Client: The target is a DUF465 domain-containing protein from Actinomycetes: MRSIFPDHDRGTTTNLDREPTADELAAIDKEMPVILADIDLLDAQIMLLDRQPNELDARRIRRAEHKLMTARRDLANSSREFPAGGAA

The starting minibinder is: SEKERLKKEIREKMKEVEEKIEELKEALKKAPDSFRSRQVAILLGGLIIVYKRLKRKFEKGSTKLKKIAKGLKKIIRLLKKLIKIVKKLIQ

Computed backbone of the complex, before any changes:
């Protein structure tokens, strides 16, 4: 039986990604430190696979985890910049 | 221009990342089920997630092209290292 998936969108690709606004670019780039910190944590974890971990390695992992959590917190806080509107 | 050169580099690196991901998946299918192979599978999952996030930032028009390229280069290096580890488990 031939495939009956007729919905190839050839010739109807008008759902284009629009140019991002300055605010969208800022939001995109705010996430970059979190992504890079996540990569650095993975790097530290992968480096341990080839050897027996020691206390220095454990501290490097904890530091990378802390940096990642800090970057995530900073991203979340920057998305909520309203101070508690007059003590509320 | 430098910007167009970086974009070309990023596209080439994304293709290489995707090829290495598939290579690692195939190697994991051949490896014995062990603590080490399970660790690699978890780390591959993490690498796929961060790769997709970088890819999405590039596709959305991020201007941080050097950082994206650097991140992709690190991901490629890490994938190659995991592939080597898994191939030793197969032996």
């Amino acid at each position: 039986m031939r495939s009956i998936f007729p919905d190839h969108d050839r010739g109807t690709t008008t759902n284009l990604d629009r140019e991002p606004t300055a605010d969208e670019l800022a939001a995109i780039d705010k996430e970059m430190p979190v992504i890079l910190a996540d990569i650095d944590l993975l790097d530290a974890q992968i480096m341990l696979l080839d050897r027996q971990p020691n206390e220095l390695d454990a501290r490097r992992i904890r530091r990378a985890e802390h940096k990642l959590m800090t970057a995530r917190r900073d991203l979340a806080n920057s998305s909520r910049e309203f101070p508690a509107g007059g003590a509320a | 221009s430098e910007k167009e050169r970086l974009k070309k580099e990023i596209r080439e690196k994304m293709k290489e990342v995707e090829e290495k991901i598939e290579e690692l998946k195939e190697a994991l299918k051949k490896a014995p089920d062990s603590f080490r192979s399970r660790q690699v599978a978890i780390l591959l999952g993490g690498l796929i997630i961060v790769y997709k996030r970088l890819k999405r930032k590039f596709e959305k028009g991020s201007t941080k092209l050097k950082k994206i390229a650097k991140g992709l280069k690190k991901i490629i290096r890490l994938l190659k290292k995991l592939i080597k580890i898994v191939k030793k488990l197969i032996q």

Consultant: All structures and binding effects here are predictions, not measurements.

Client: What does V50Y/K60S/K81N do? The binder's Val50 meets target Asp38, Ile39 and Leu42, its Lys60 meets Ile28, and its Lys81 touches Ile46 and pairs with Asp50.

Consultant: Predicted binding is far weaker, so the start remains the parent. No reliable binding arrangement emerges. Tyrosine may crowd the interface, and asparagine cannot keep the salt bridge, but the effects are inseparable.

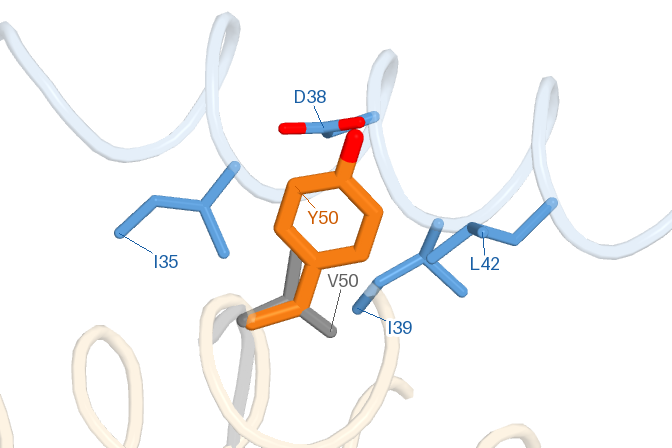
V50Y overlaid on the parent's pose near target Asp38, Ile39 and Leu42, with the old side chain gray, the new orange and target residues blue. Here and below, any dashes link polar atoms that lie close in one sampled model; some don't hold up in repeat predictions, and the text doesn't count them.

Client: And L78E/I85V? Leu78 lies against target Asp43 and Ile46, and Ile85 against target Leu49.

Consultant: The score is about level, and the parent stays. Glu78 keeps both neighbors despite sharing Asp43's charge, while Val85 only grazes Leu49. A new salt bridge from binder Lys81 to Asp43 may offset the repulsion.

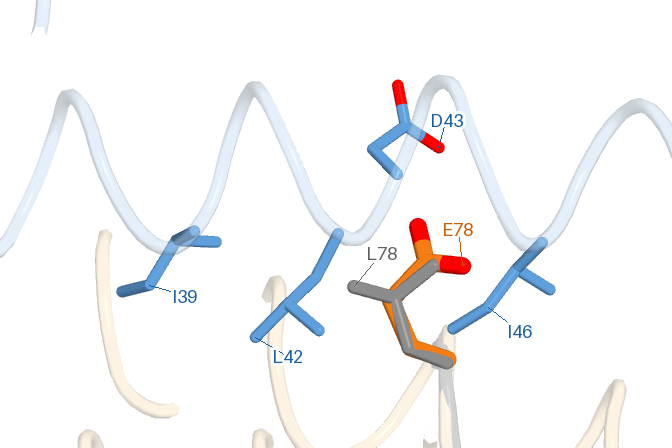
L78E beside target Asp43 and Ile46.

Client: What about K60W/S62R? Lys60 rests on target Ile28, and loop residue Ser62 brushes target Ile28, Asp29 and Met32.

Consultant: Predicted binding hardly moves, so neither is kept. Trp60 adds target Pro20 and Glu24, while Arg62 finds no lasting partner. Extra contact at this edge seems to offer little.

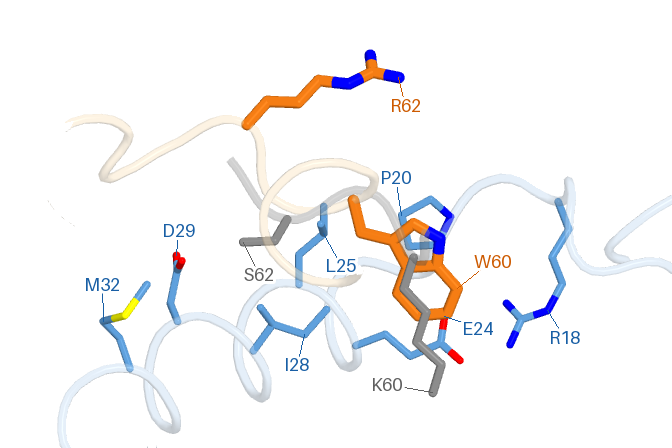
K60W/S62R with target Pro20, Glu24, Ile28 and Asp29.

Client: How does V50N/K64L fare? Val50 sits by target Asp38, Ile39 and Leu42, and loop residue Lys64 by target Asp29.

Consultant: It is superior by the score and becomes the parent. Asn50 gives up Leu42 but hydrogen-bonds to Asp38, and Leu64 adds target Met32. An amide partner for the acid or extra nonpolar contact could each contribute.

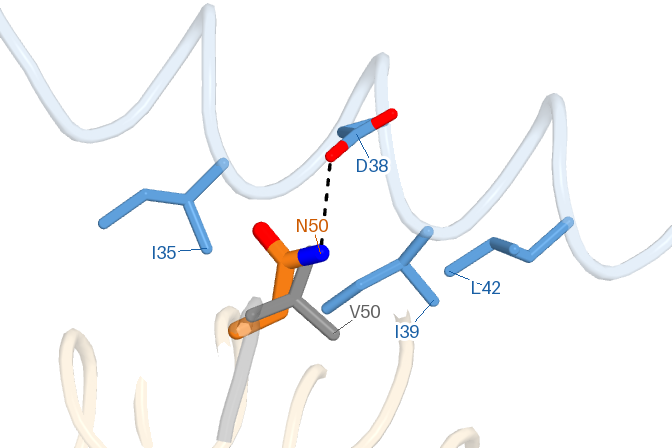
V50N among target Asp38, Ile39 and Leu42.

Client: And L78Y/I85L, where the binder's third helix meets target Asp43 and Ile46 through Leu78, and Leu49 through Ile85?

Consultant: Predicted binding is much weaker. Tyr78 adds target Ile39 and a hydrogen bond to Asp43, and Leu85 adds target Asp50. These gains do not explain the loss, though the ring may fit poorly.

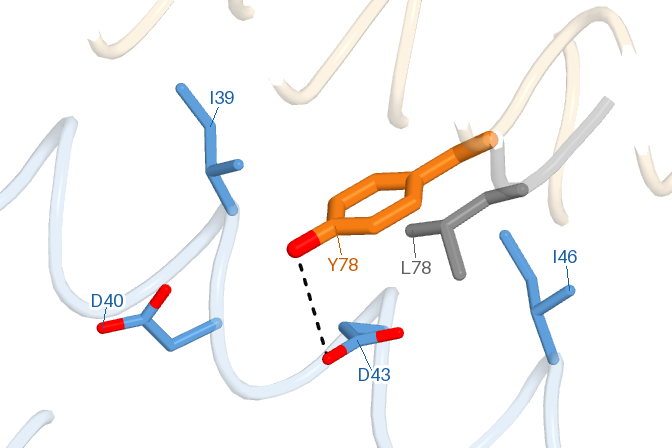
L78Y near target Ile39, Asp43 and Ile46.

Client: What of N50I/I75F? Asn50 hydrogen-bonds to target Asp38, and both it and Ile75 touch target Ile39.

Consultant: The design roughly ties with the parent, which stays. Ile50 loses the hydrogen bond, Phe75 still meets Ile39, and binder Leu78 gains target Leu42. The bond seems dispensable, unless nonpolar contact compensates.

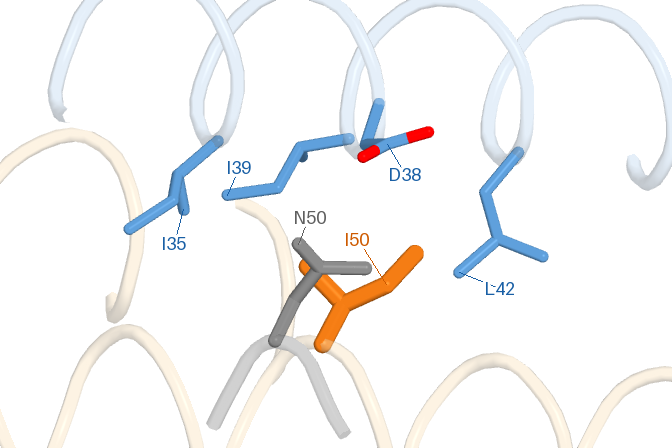
N50I beside target Asp38 and Ile39.

Client: And L43V/I75L? Leu43, on the second helix, covers target Gln45, Ile46 and Leu49, while Ile75 meets target Ile39.

Consultant: This is inferior by the score. Leu75 retains Ile39, but Val43 reaches only Ile46. Valine is probably too short to cover this largely hydrophobic patch, although neither change is tested alone.

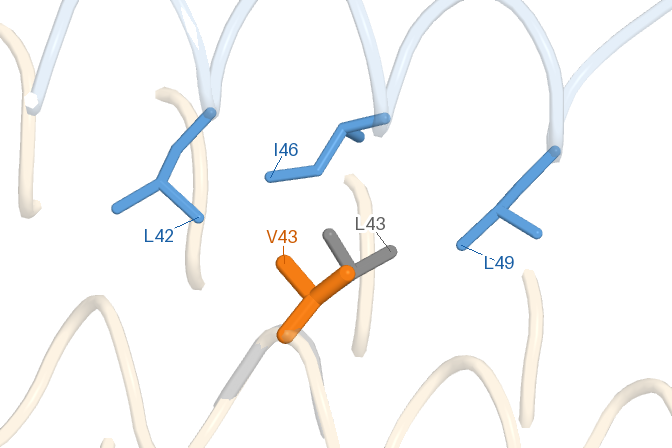
L43V near target Leu42, Ile46 and Leu49, with the parent overlaid on the new pose.

Client: What about L43F/N50Q/L64K? Leu43 covers that same patch, Asn50 meets target Asp38 and Ile39, and Leu64 meets target Asp29 and Met32.

Consultant: Predicted binding is stronger, making this the parent. Phe43 extends the coverage to target Leu42. Gln50 keeps its neighbors without the hydrogen bond, and Lys64 lets go of Met32. The broad ring plausibly buries more hydrophobic surface, but the gain belongs to the combination.

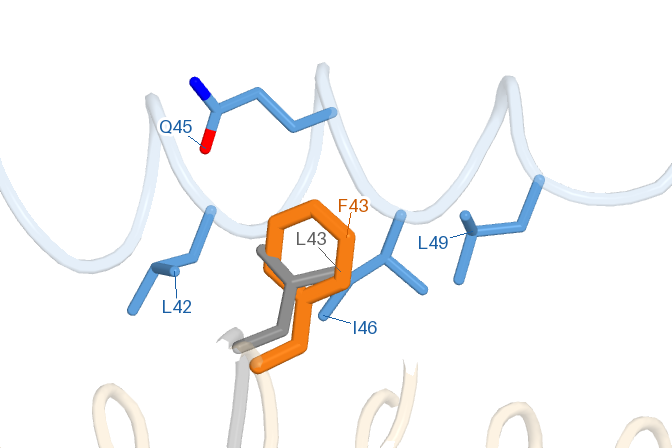
L43F against target Leu42, Gln45, Ile46 and Leu49.

Client: How about Q39L/L78Y? Gln39 touches target Leu49, and Leu78 touches target Asp43 and Ile46.

Consultant: By the score it is far inferior. Leu39 stays on Leu49. Tyr78 hydrogen-bonds to Asp43 but trades Ile46 for target Ile39, and binder Phe43 loses target Leu42. Tyrosine again accompanies a large drop, suggesting that its bulk disturbs the fit.

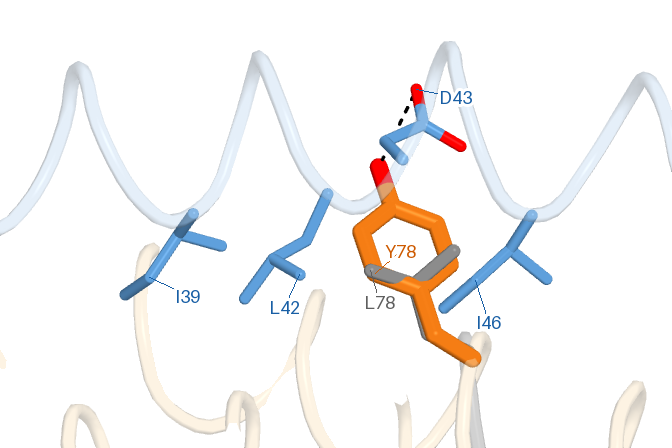
L78Y among target Ile39, Leu42, Asp43 and Ile46.

Client: And F43L/Q50N/L82I? Phe43 spans target Leu42, Gln45, Ile46 and Leu49, Gln50 meets target Asp38 and Ile39, and Leu82 meets target Ile46.

Consultant: Predicted binding is about unchanged, and the parent stands. Leu43 loses Leu42, Asn50 regains the hydrogen bond to Asp38, and Ile82 keeps Ile46. Gains and losses may cancel.

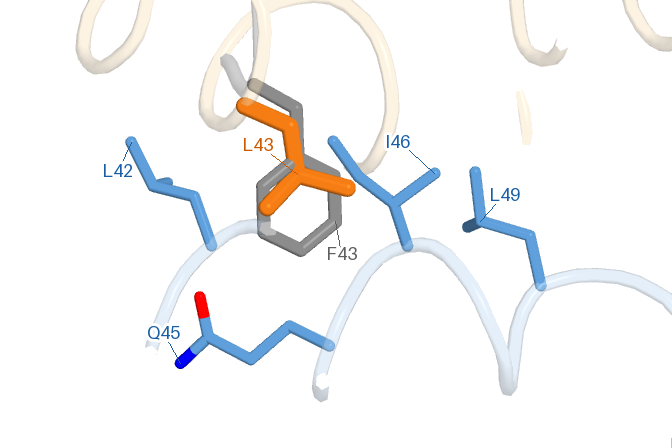
F43L beside target Leu42, Gln45, Ile46 and Leu49.

Client: What does V40A/K60A do? Val40 skims target Leu49, and Lys60 leans on target Ile28.

Consultant: The score is similar, and neither is adopted. Both alanines make only glancing contact, and binder Phe43 slips off target Leu42. The trimmed side chains appear unimportant, and the Leu42 contact may not be essential.

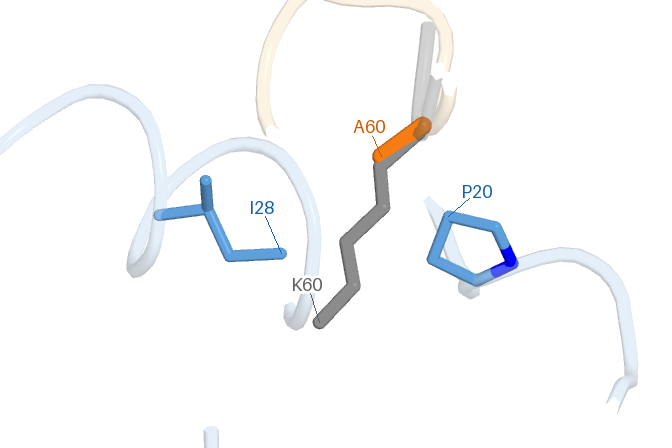
K60A near target Pro20 and Ile28, with the parent overlaid on the new pose.

Client: And R53M/K57E/L82F? Arg53 forms a salt bridge with target Asp38. Lys57 forms one with target Glu31 and hydrogen-bonds to target Ile28's backbone. Both touch target Ile35, while Leu82 touches target Ile46.

Consultant: Predicted binding is far weaker. Both bridges and the backbone bond vanish, and Glu57 sits near the target's acidic Asp29 and Glu31. Phe82 gains target Leu49 as binder Ile85 loses it. Replacing charge attraction with repulsion is the likeliest cause, though Phe82 may contribute.

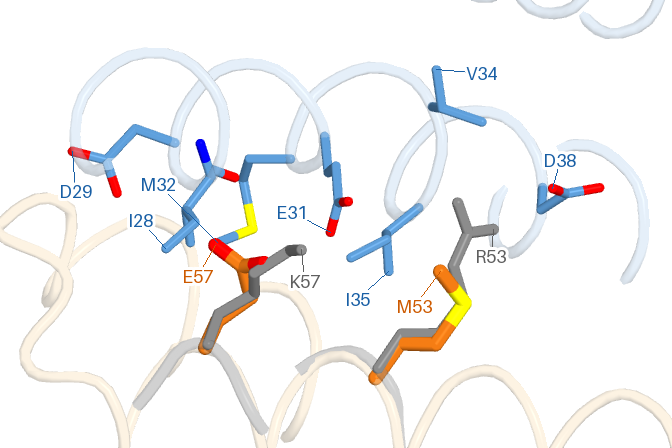
K57E/R53M facing target Asp29, Glu31, Ile35 and Asp38.

Client: What about R56H/K64L? Arg56 has no consistent partner, and Lys64 touches target Asp29.

Consultant: It scores much like the parent, which stays. His56 remains unengaged and Leu64 again adds target Met32. That hints that the earlier V50N/K64L gain owes more to position 50.

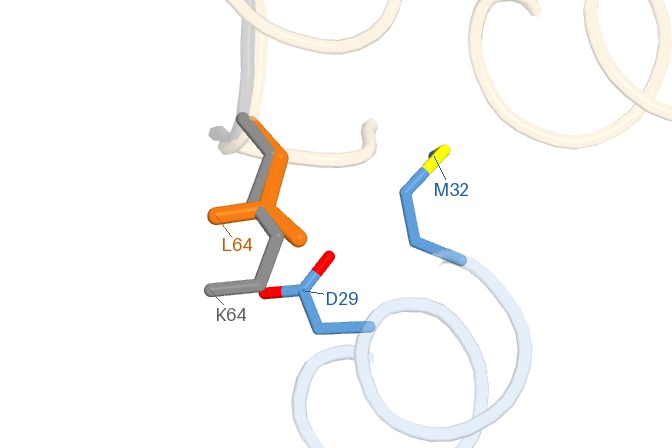
K64L beside target Asp29 and Met32.

Client: And F43L/Q50N alone? Phe43 covers target Leu42, Gln45, Ile46 and Leu49, and Gln50 meets target Asp38 and Ile39.

Consultant: The pair is inferior by the score. Leu43 loses Leu42 and Gln45, and Asn50's hydrogen bond to Asp38 apparently cannot make up for that. Since the same pair holds level with L82I, Ile82 may compensate, though its own contacts do not show how.

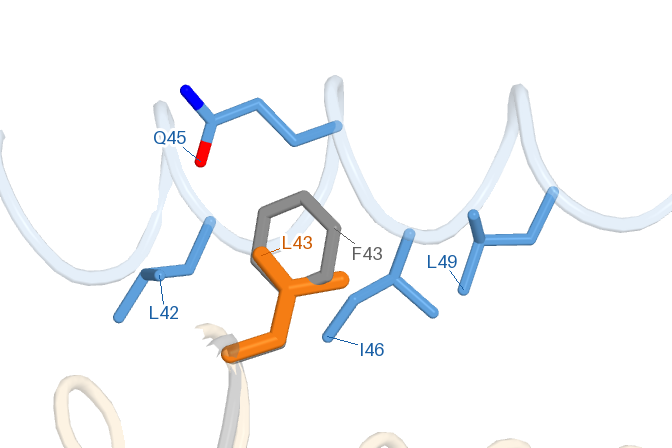
F43L near target Leu42, Gln45 and Ile46, with the parent overlaid on the new pose.

Client: How does F43Y/Q50W/K60W fare? Phe43 and Gln50 start from those same contacts, and Lys60 from target Ile28.

Consultant: Predicted binding is much weaker. Tyr43 keeps the patch, Trp50 adds target Ile35, and Trp60 adds target Pro20. However, binder Arg53 loses its bridge to target Asp38, and binder Lys57 no longer lies against target Glu31. Trp60 is tolerated earlier, so crowding by Trp50 is plausible, with Tyr43's hydroxyl another suspect.

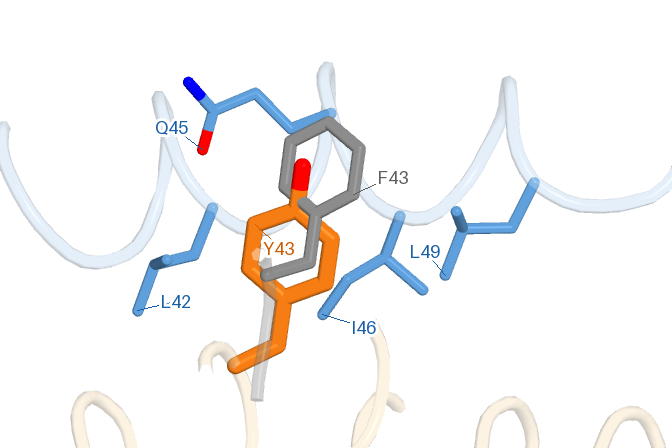
F43Y against target Leu42, Gln45, Ile46 and Leu49.

Client: And S62N/L78V? In this parent, Ser62 hydrogen-bonds to target Asp29, and Leu78 rests on target Asp43 and Ile46.

Consultant: The design is far inferior by the score. The binder shifts, leaving Val78 on target Ile39 and Asn62 faintly touching target Leu49 and Asp50. Binder Gln39 and Phe43 lose Leu49, and Gln50 loses Ile39. Either valine's shorter reach or the lost hydrogen bond could unsettle the arrangement.

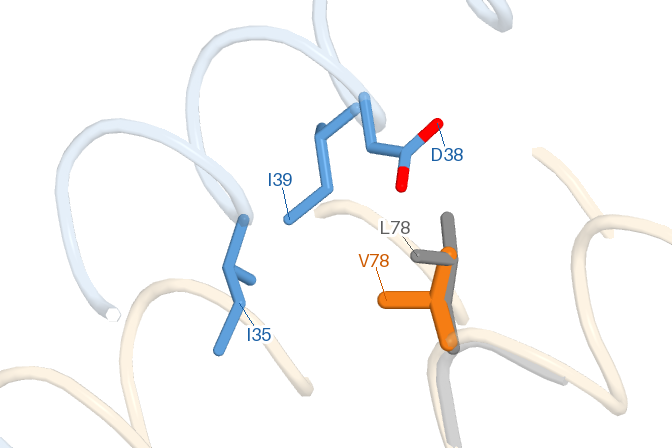
L78V near target Ile35, Asp38 and Ile39, with the parent overlaid on the new pose.

Client: Which design is best overall?

Consultant: The one produced by L43F/N50Q/L64K, which differs from the start only by L43F/V50Q. Its predicted binding is far stronger than the start's, and its interface is modelled with confidence. Its sequence is: SEKERLKKEIREKMKEVEEKIEELKEALKKAPDSFRSRQVAIFLGGLIIQYKRLKRKFEKGSTKLKKIAKGLKKIIRLLKKLIKIVKKLIQ

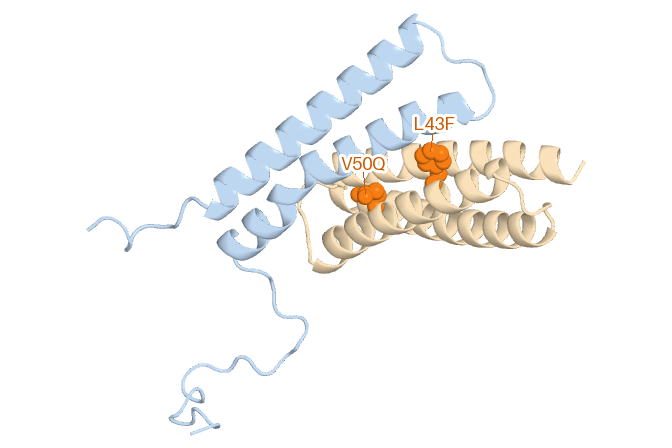
The final complex, with the target pale blue, the binder pale orange and the L43F/V50Q side chains as orange spheres.

Client: So what does this target want from a binder?

Consultant: The predictions favor covering its hydrophobic helical stripe, from Met32 and Ile35 through Ile39, Leu42 and Ile46 to Leu49, while positive side chains meet the flanking acids. On the binder, that means a broad nonpolar residue such as Phe43, supported by Leu47, Leu54, Ile68, Ile75, Leu78, Leu82 and Ile85. Position 50 suits a medium-sized side chain, with an amide in both improved designs. Binder Arg53, Lys57, Lys74, Arg77 and Lys81 pair with target Asp38, Glu31, Asp40, Asp43 and Asp50, respectively. Binder positions 60 and 64 seem permissive.

The predictions disfavor designs with large aromatics at binder position 50, tyrosine or valine at 78, valine at 43, or loss of the positive charges at 53 and 57. These lessons are inferred from combined changes, but they suggest that preserving fit and charge pairing matters more than adding contacts.